Side-chain preferences of a nanobody designed against dehaloperoxidase A

The starting design is a 118-residue nanobody (VHH) that sits against a mostly helical face of dehaloperoxidase A from Amphitrite ornata.

Target sequence: MGFKQDIATIRGDLRTYAQDIFLAFLNKYPDERRYFKNYVGKSDQELKSMAKFGDHTEKVFNLMMEVADRATDCVPLASDANTLVQMKQHSSLTTGNFEKLFVALVEYMRASGQSFDSQSWDRFGKNLVSALSSAGMK

Starting nanobody: EVQLVESGGGLVQPGRSLTLSCAASGFTIYFTGMGWYRQAPGKQRELVAAIRPRKIEYADSVKGRFTISRDNAKNSIYLQMNSLRPEDTALYYCARLSVSGNEEDNVWGQGTQVTVSS

Numbering is sequential along each chain and follows no antibody scheme. The binder's CDR1 lies against the target helix carrying Asp20, Leu23 and Ala24. CDR2 covers the end of another helix and the loop after it, from Tyr108 to Gln114, and reaches across to the target's Asp13 and Tyr17. In CDR3, Val99 rests on the target's Arg110. All structures and binding effects described here are computed predictions, not experimental measurements. Each variant is made from, and compared with, the best design so far.

The first variant is P53S in CDR2, where the proline sits against the target's Tyr108, Ala111 and Ser112. Predicted binding is reduced relative to the start. No reliable bound arrangement emerges for serine, which probably gives up both the nonpolar surface of the ring and its restraint on the loop backbone.

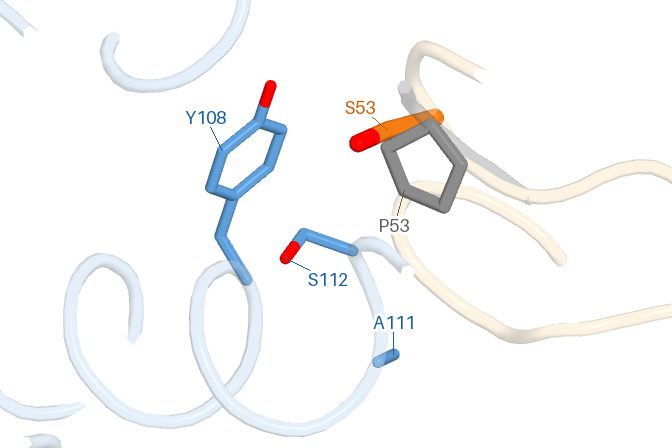
P53S laid onto the earlier pose, with the old side chain in gray, the new one in orange, and the target's Tyr108, Ala111 and Ser112 in blue. Each close-up shows one of several predicted models, with close polar atoms joined by dashes; some don't hold up in repeat predictions, and the text doesn't count them.

Y30N changes a CDR1 tyrosine that hydrogen-bonds to the target's Asp20 and leans on Leu23. Predicted affinity increases greatly, and the mutation is carried forward. Asn30 trades both contacts for a hydrogen bond to the target's Asp44. A short amide can donate to a carboxylate without needing room for a ring, which may suit this edge of the site better.

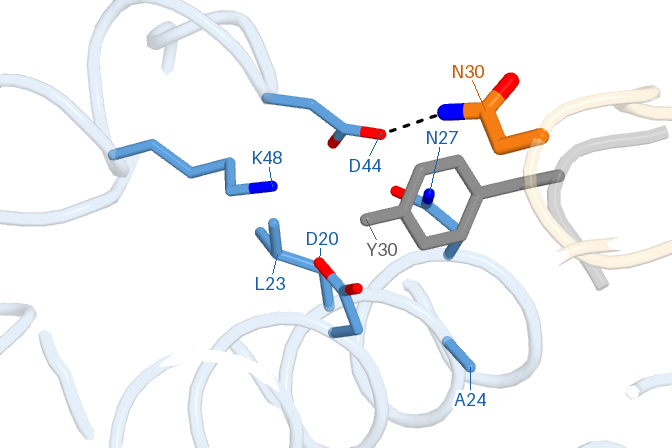
Y30N with the target's Asp20, Leu23, Asn27 and Asp44.

On that background, R52Y replaces a CDR2 arginine lying along the target's Ser112 and Gly113. The mutation is predicted to impair binding severely, so arginine stays. The tyrosine's contacts are uncertain, but a rigid ring may follow the end of the target helix less well than a long, flexible chain.

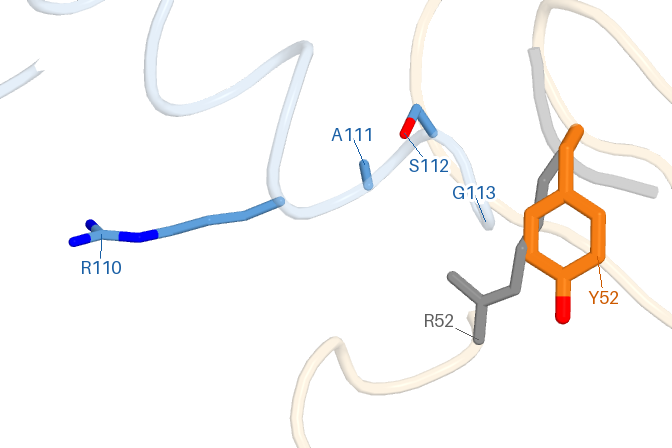
R52Y beside target residues Arg110 to Gly113.

R52V puts a small, branched side chain in place of the same arginine next to the target's Ser112 and Gly113. Predicted affinity decreases sharply. The complex cannot be modelled with confidence, though valine plausibly lacks the reach and polar tip that arginine offers.

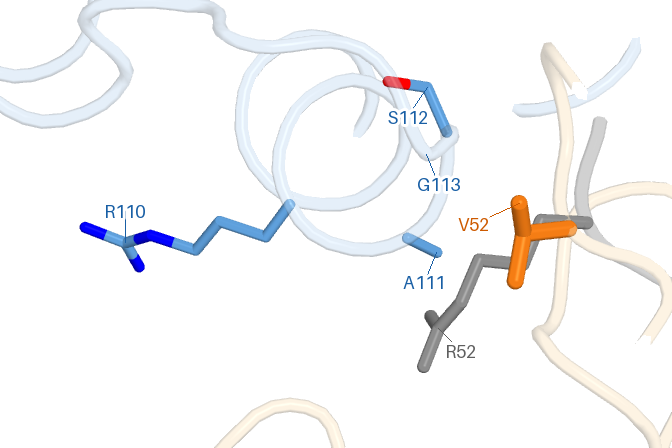
R52V laid onto the earlier pose, with target residues Arg110 to Gly113.

N30K+F31I alters neighbours in CDR1: Asn30, bonded to the target's Asp44, and Phe31, which covers its Asp20, Leu23, Ala24 and Tyr108. Together they are predicted to be very damaging, and neither is kept. There is no dependable structure to interpret. Lysine may be too long to reproduce the amide's bond, or isoleucine's branch near the backbone may fit poorly, but the effects cannot be separated.

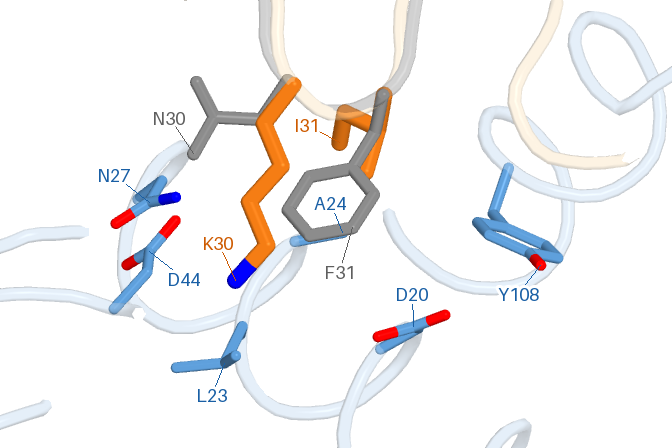
N30K+F31I laid onto the earlier pose, near the target's Asp20, Leu23, Ala24, Asp44 and Tyr108.

P53L swaps the proline against the target's Tyr108, Ala111 and Ser112 for a larger hydrophobic residue. Predicted binding is greatly reduced, and the variant has no well-defined placement. Since both serine and leucine fall short, proline's compact shape and backbone constraint probably matter more than hydrophobicity alone.

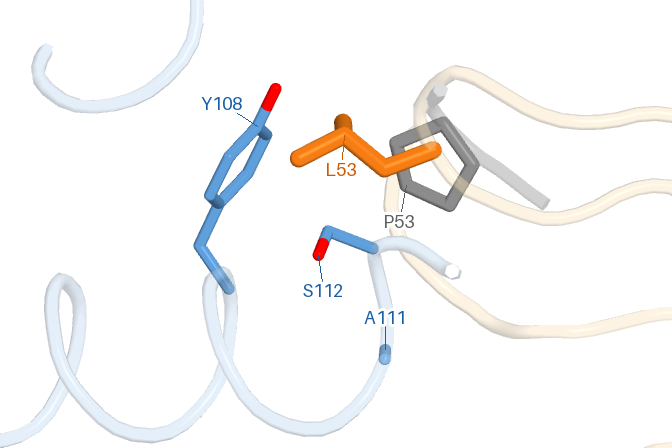
P53L laid onto the earlier pose, with the target's Tyr108, Ala111 and Ser112.

G33A adds a methyl group in CDR1, where glycine only grazes the target's Ala111. This is predicted to be advantageous, making Y30N+G33A the best design so far. Ala33 now rests against Ala111. Elsewhere, the binder's Thr28 meets the target's Asn27, and its Arg52 gains a hydrogen bond to the backbone of the target's Ala111. The methyl seems to fill a small gap, and alanine's lower flexibility may help settle the surrounding loops.

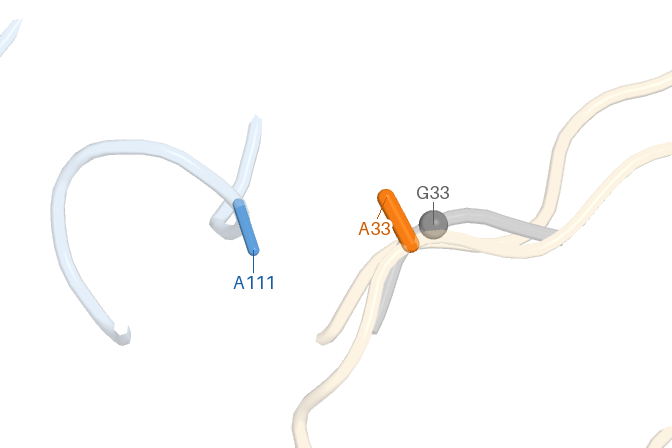
G33A opposite the target's Ala111.

R54Y changes a CDR2 arginine that forms a salt bridge with the target's Asp13, hydrogen-bonds to Tyr17, and lies against Tyr17, Ser112 and Gln114. Its backbone also bonds to that of the target's Ser112. Predicted affinity decreases steeply, and Arg54 is retained. No trustworthy pose results, but tyrosine cannot supply a positive charge for Asp13, which is a likely part of the cost.

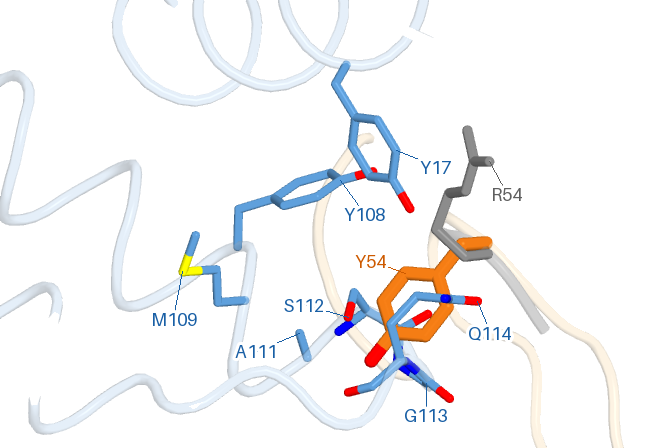
R54Y laid onto the earlier pose, among the target's Tyr17, Tyr108, Ser112 and Gln114.

F31W enlarges the binder's ring over the target's Asp20, Leu23, Ala24 and Tyr108. The change is predicted to be strongly damaging. Where the tryptophan would settle is unclear, and the indole may simply be too bulky for this patch between helices.

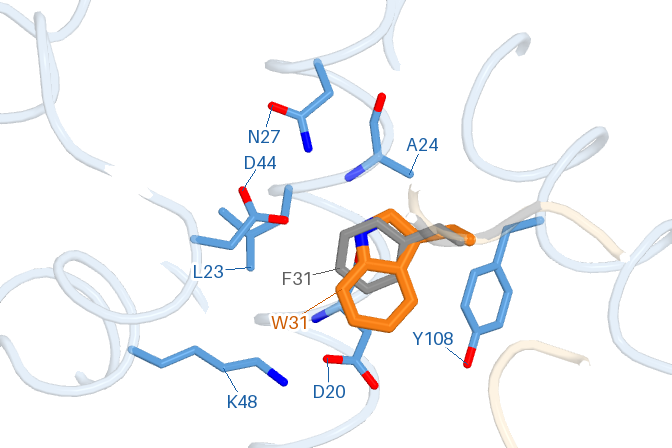
F31W with the target's Asp20, Leu23, Ala24 and Tyr108.

N30S+T32Y shortens the residue bonded to the target's Asp44 and puts a ring in place of Thr32, which just brushes the target's Ala111. Predicted binding is much reduced, so the pair is dropped. The binding geometry is unresolved. Serine might not reach Asp44, and tyrosine might disturb CDR1, with either or both responsible.

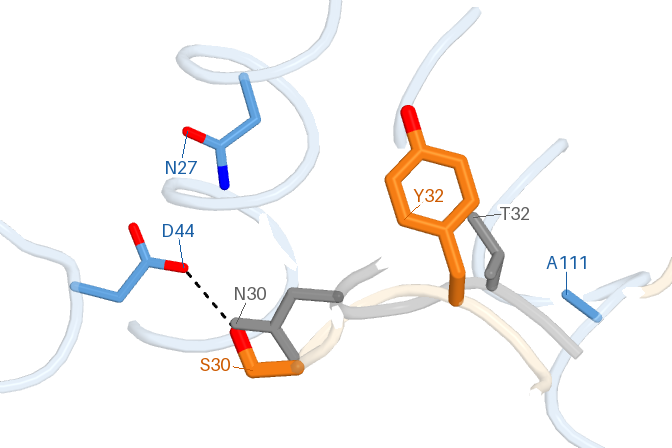
N30S+T32Y with the target's Asn27, Asp44 and Ala111.

R54L puts an aliphatic side chain where arginine engages the target's Asp13, Tyr17, Ser112 and Gln114. It is predicted to impair binding heavily. Leu54 keeps the backbone bond to Ser112 and still touches Ser112 and Gln114, but the salt bridge and all contact with Tyr17 disappear. The binder's Arg52 also loses its bond to the target's Ala111. Packing alone appears unable to replace the charged, hydrogen-bonding tip of Arg54.

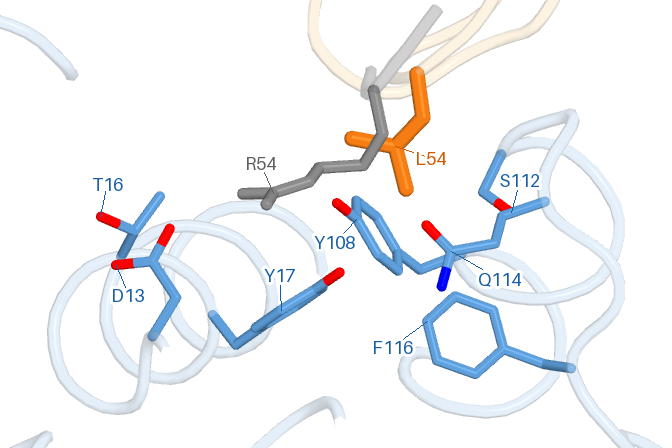
R54L among the target's Asp13, Tyr17, Ser112 and Gln114.

F31K introduces a positive charge where phenylalanine lies on the target's Asp20, Leu23, Ala24 and Tyr108. A large decrease in predicted affinity follows, with no convincing bound model. Although Asp20 offers an opposite charge, the rest of the patch is largely nonpolar, and burying an amine there is probably costly.

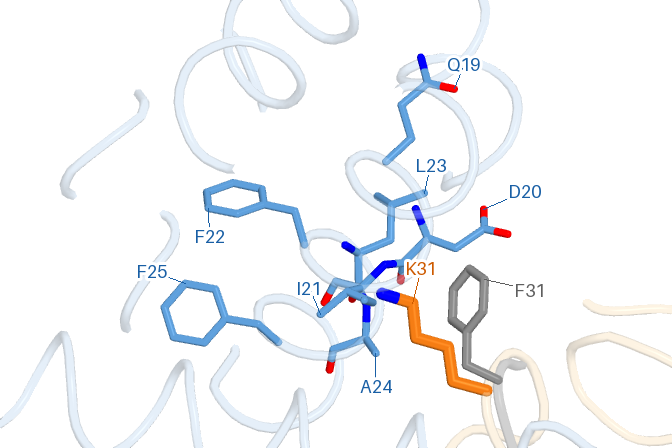
F31K laid onto the earlier pose, along target residues Gln19 to Phe25.

F31L+L97I replaces the same phenylalanine on the target's Asp20, Leu23, Ala24 and Tyr108, along with a CDR3 leucine that has no persistent target contact. Predicted binding is improved, and both mutations join Y30N+G33A. Leu31 keeps Asp20, Leu23 and Ala24 but no longer reaches Tyr108, Ile97 stays off the interface, and the binder's Pro53 loses touch with the target's Ala111. These contacts do not explain the gain. Leucine may fit the helix more comfortably, or isoleucine may support CDR3, but neither is tested alone.

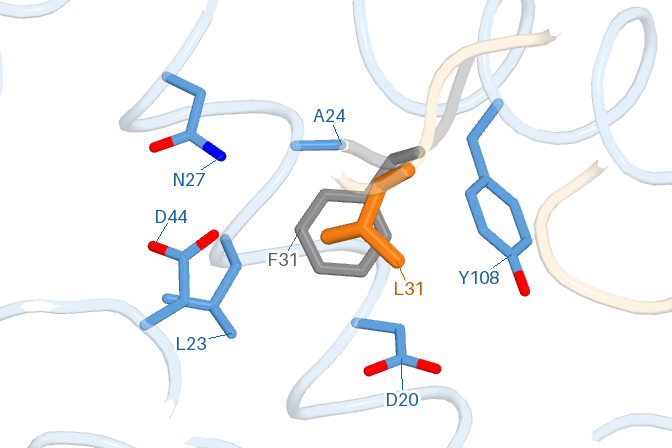
F31L with the target's Asp20, Leu23, Ala24 and Tyr108.

R52L+P53L changes adjacent CDR2 residues. At this stage Arg52 bonds to the backbone of the target's Ala111 and lies along Ala111 to Gly113, while Pro53 touches the target's Tyr108 and Ser112. The pair is predicted to be highly damaging and is not kept. No clear docking mode emerges, although the result agrees with the earlier single mutations at both positions.

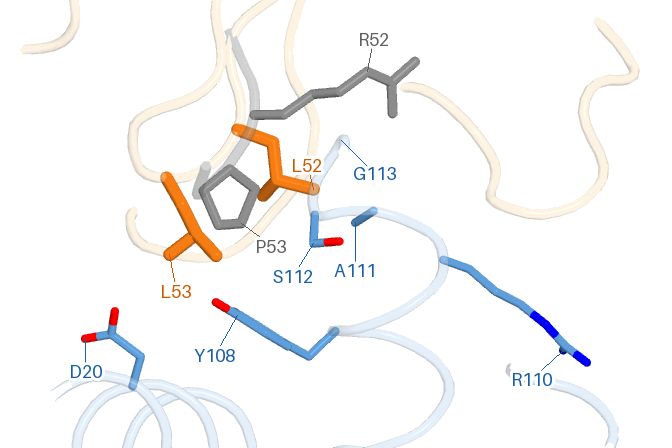
R52L+P53L laid onto the earlier pose, with the target's Tyr108 and Arg110 to Gly113.

N30S+T32Y is now made on the background containing Leu31 and Ile97, where Asn30 still bonds to the target's Asp44 and Thr32 has no lasting contact. Predicted affinity again decreases greatly. Neither new residue engages the target steadily. The binder also loses the Thr28 contact with the target's Asn27, and the hydrogen bonds from Arg52 and Arg54 to the target's Ala111 and Gln114, respectively. This suggests that a change in CDR1 can unseat CDR2 as well.

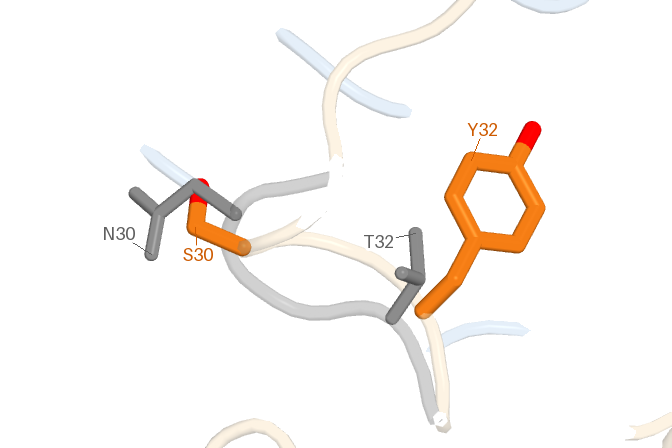
N30S+T32Y with the old binder laid onto the new pose and no target residue close enough to draw.

R52F places a nonpolar ring where arginine runs along the target's Ala111 to Gly113 and bonds to the Ala111 backbone. Predicted binding is strongly reduced. Phe52 still touches Ser112 and Gly113, but its side chain cannot donate a hydrogen bond, and the binder's Arg54 loses its backbone bond to Ser112. A new contact between the binder's Val99 and the target's Ala111 does not make up the difference. Arginine probably helps align CDR2 with the helix end, where free carbonyls favor a positive donor.

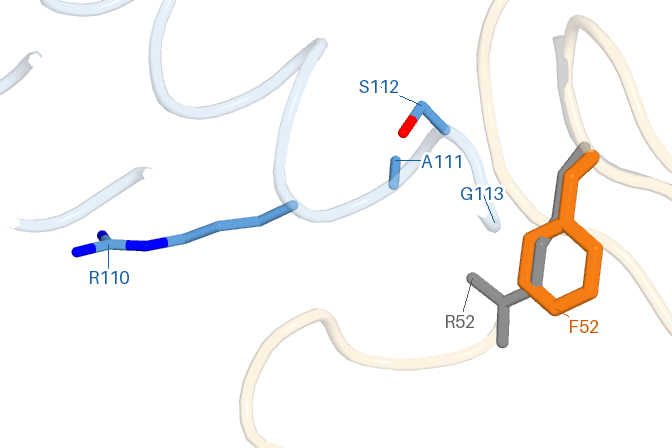
R52F beside target residues Arg110 to Gly113.

The best design overall is Y30N+F31L+G33A+L97I, with a confidently modelled interface and predicted binding far better than that of the start.

Final nanobody: EVQLVESGGGLVQPGRSLTLSCAASGFTINLTAMGWYRQAPGKQRELVAAIRPRKIEYADSVKGRFTISRDNAKNSIYLQMNSLRPEDTALYYCARISVSGNEEDNVWGQGTQVTVSS

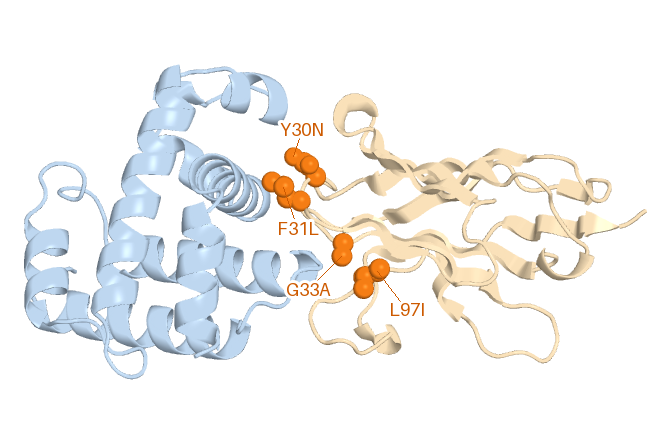
The whole final complex, with the target in pale blue, the binder in pale orange, and side chains that differ from the start as orange spheres.

For this target, the predictions favor a binder with Arg52, Pro53 and Arg54 intact in CDR2. Position 52 wants a long, flexible donor for the target's Ala111 backbone, position 53 a compact proline against its Tyr108 and Ser112, and position 54 a positive, hydrogen-bonding tip for its Asp13 and Tyr17. Every replacement tried at these positions lowers predicted affinity, including aromatic and aliphatic substitutes for either arginine.

In CDR1, the predictions favor modest side chains: asparagine at 30 for the target's Asp44, alanine at 33 against its Ala111, and a medium-sized hydrophobic residue at 31 over its Leu23 and Ala24. Leucine ranks best there, with the caveat that it comes paired with Ile97. The choices to avoid are tyrosine at 30, tryptophan or lysine at 31, and the combinations N30K+F31I and N30S+T32Y.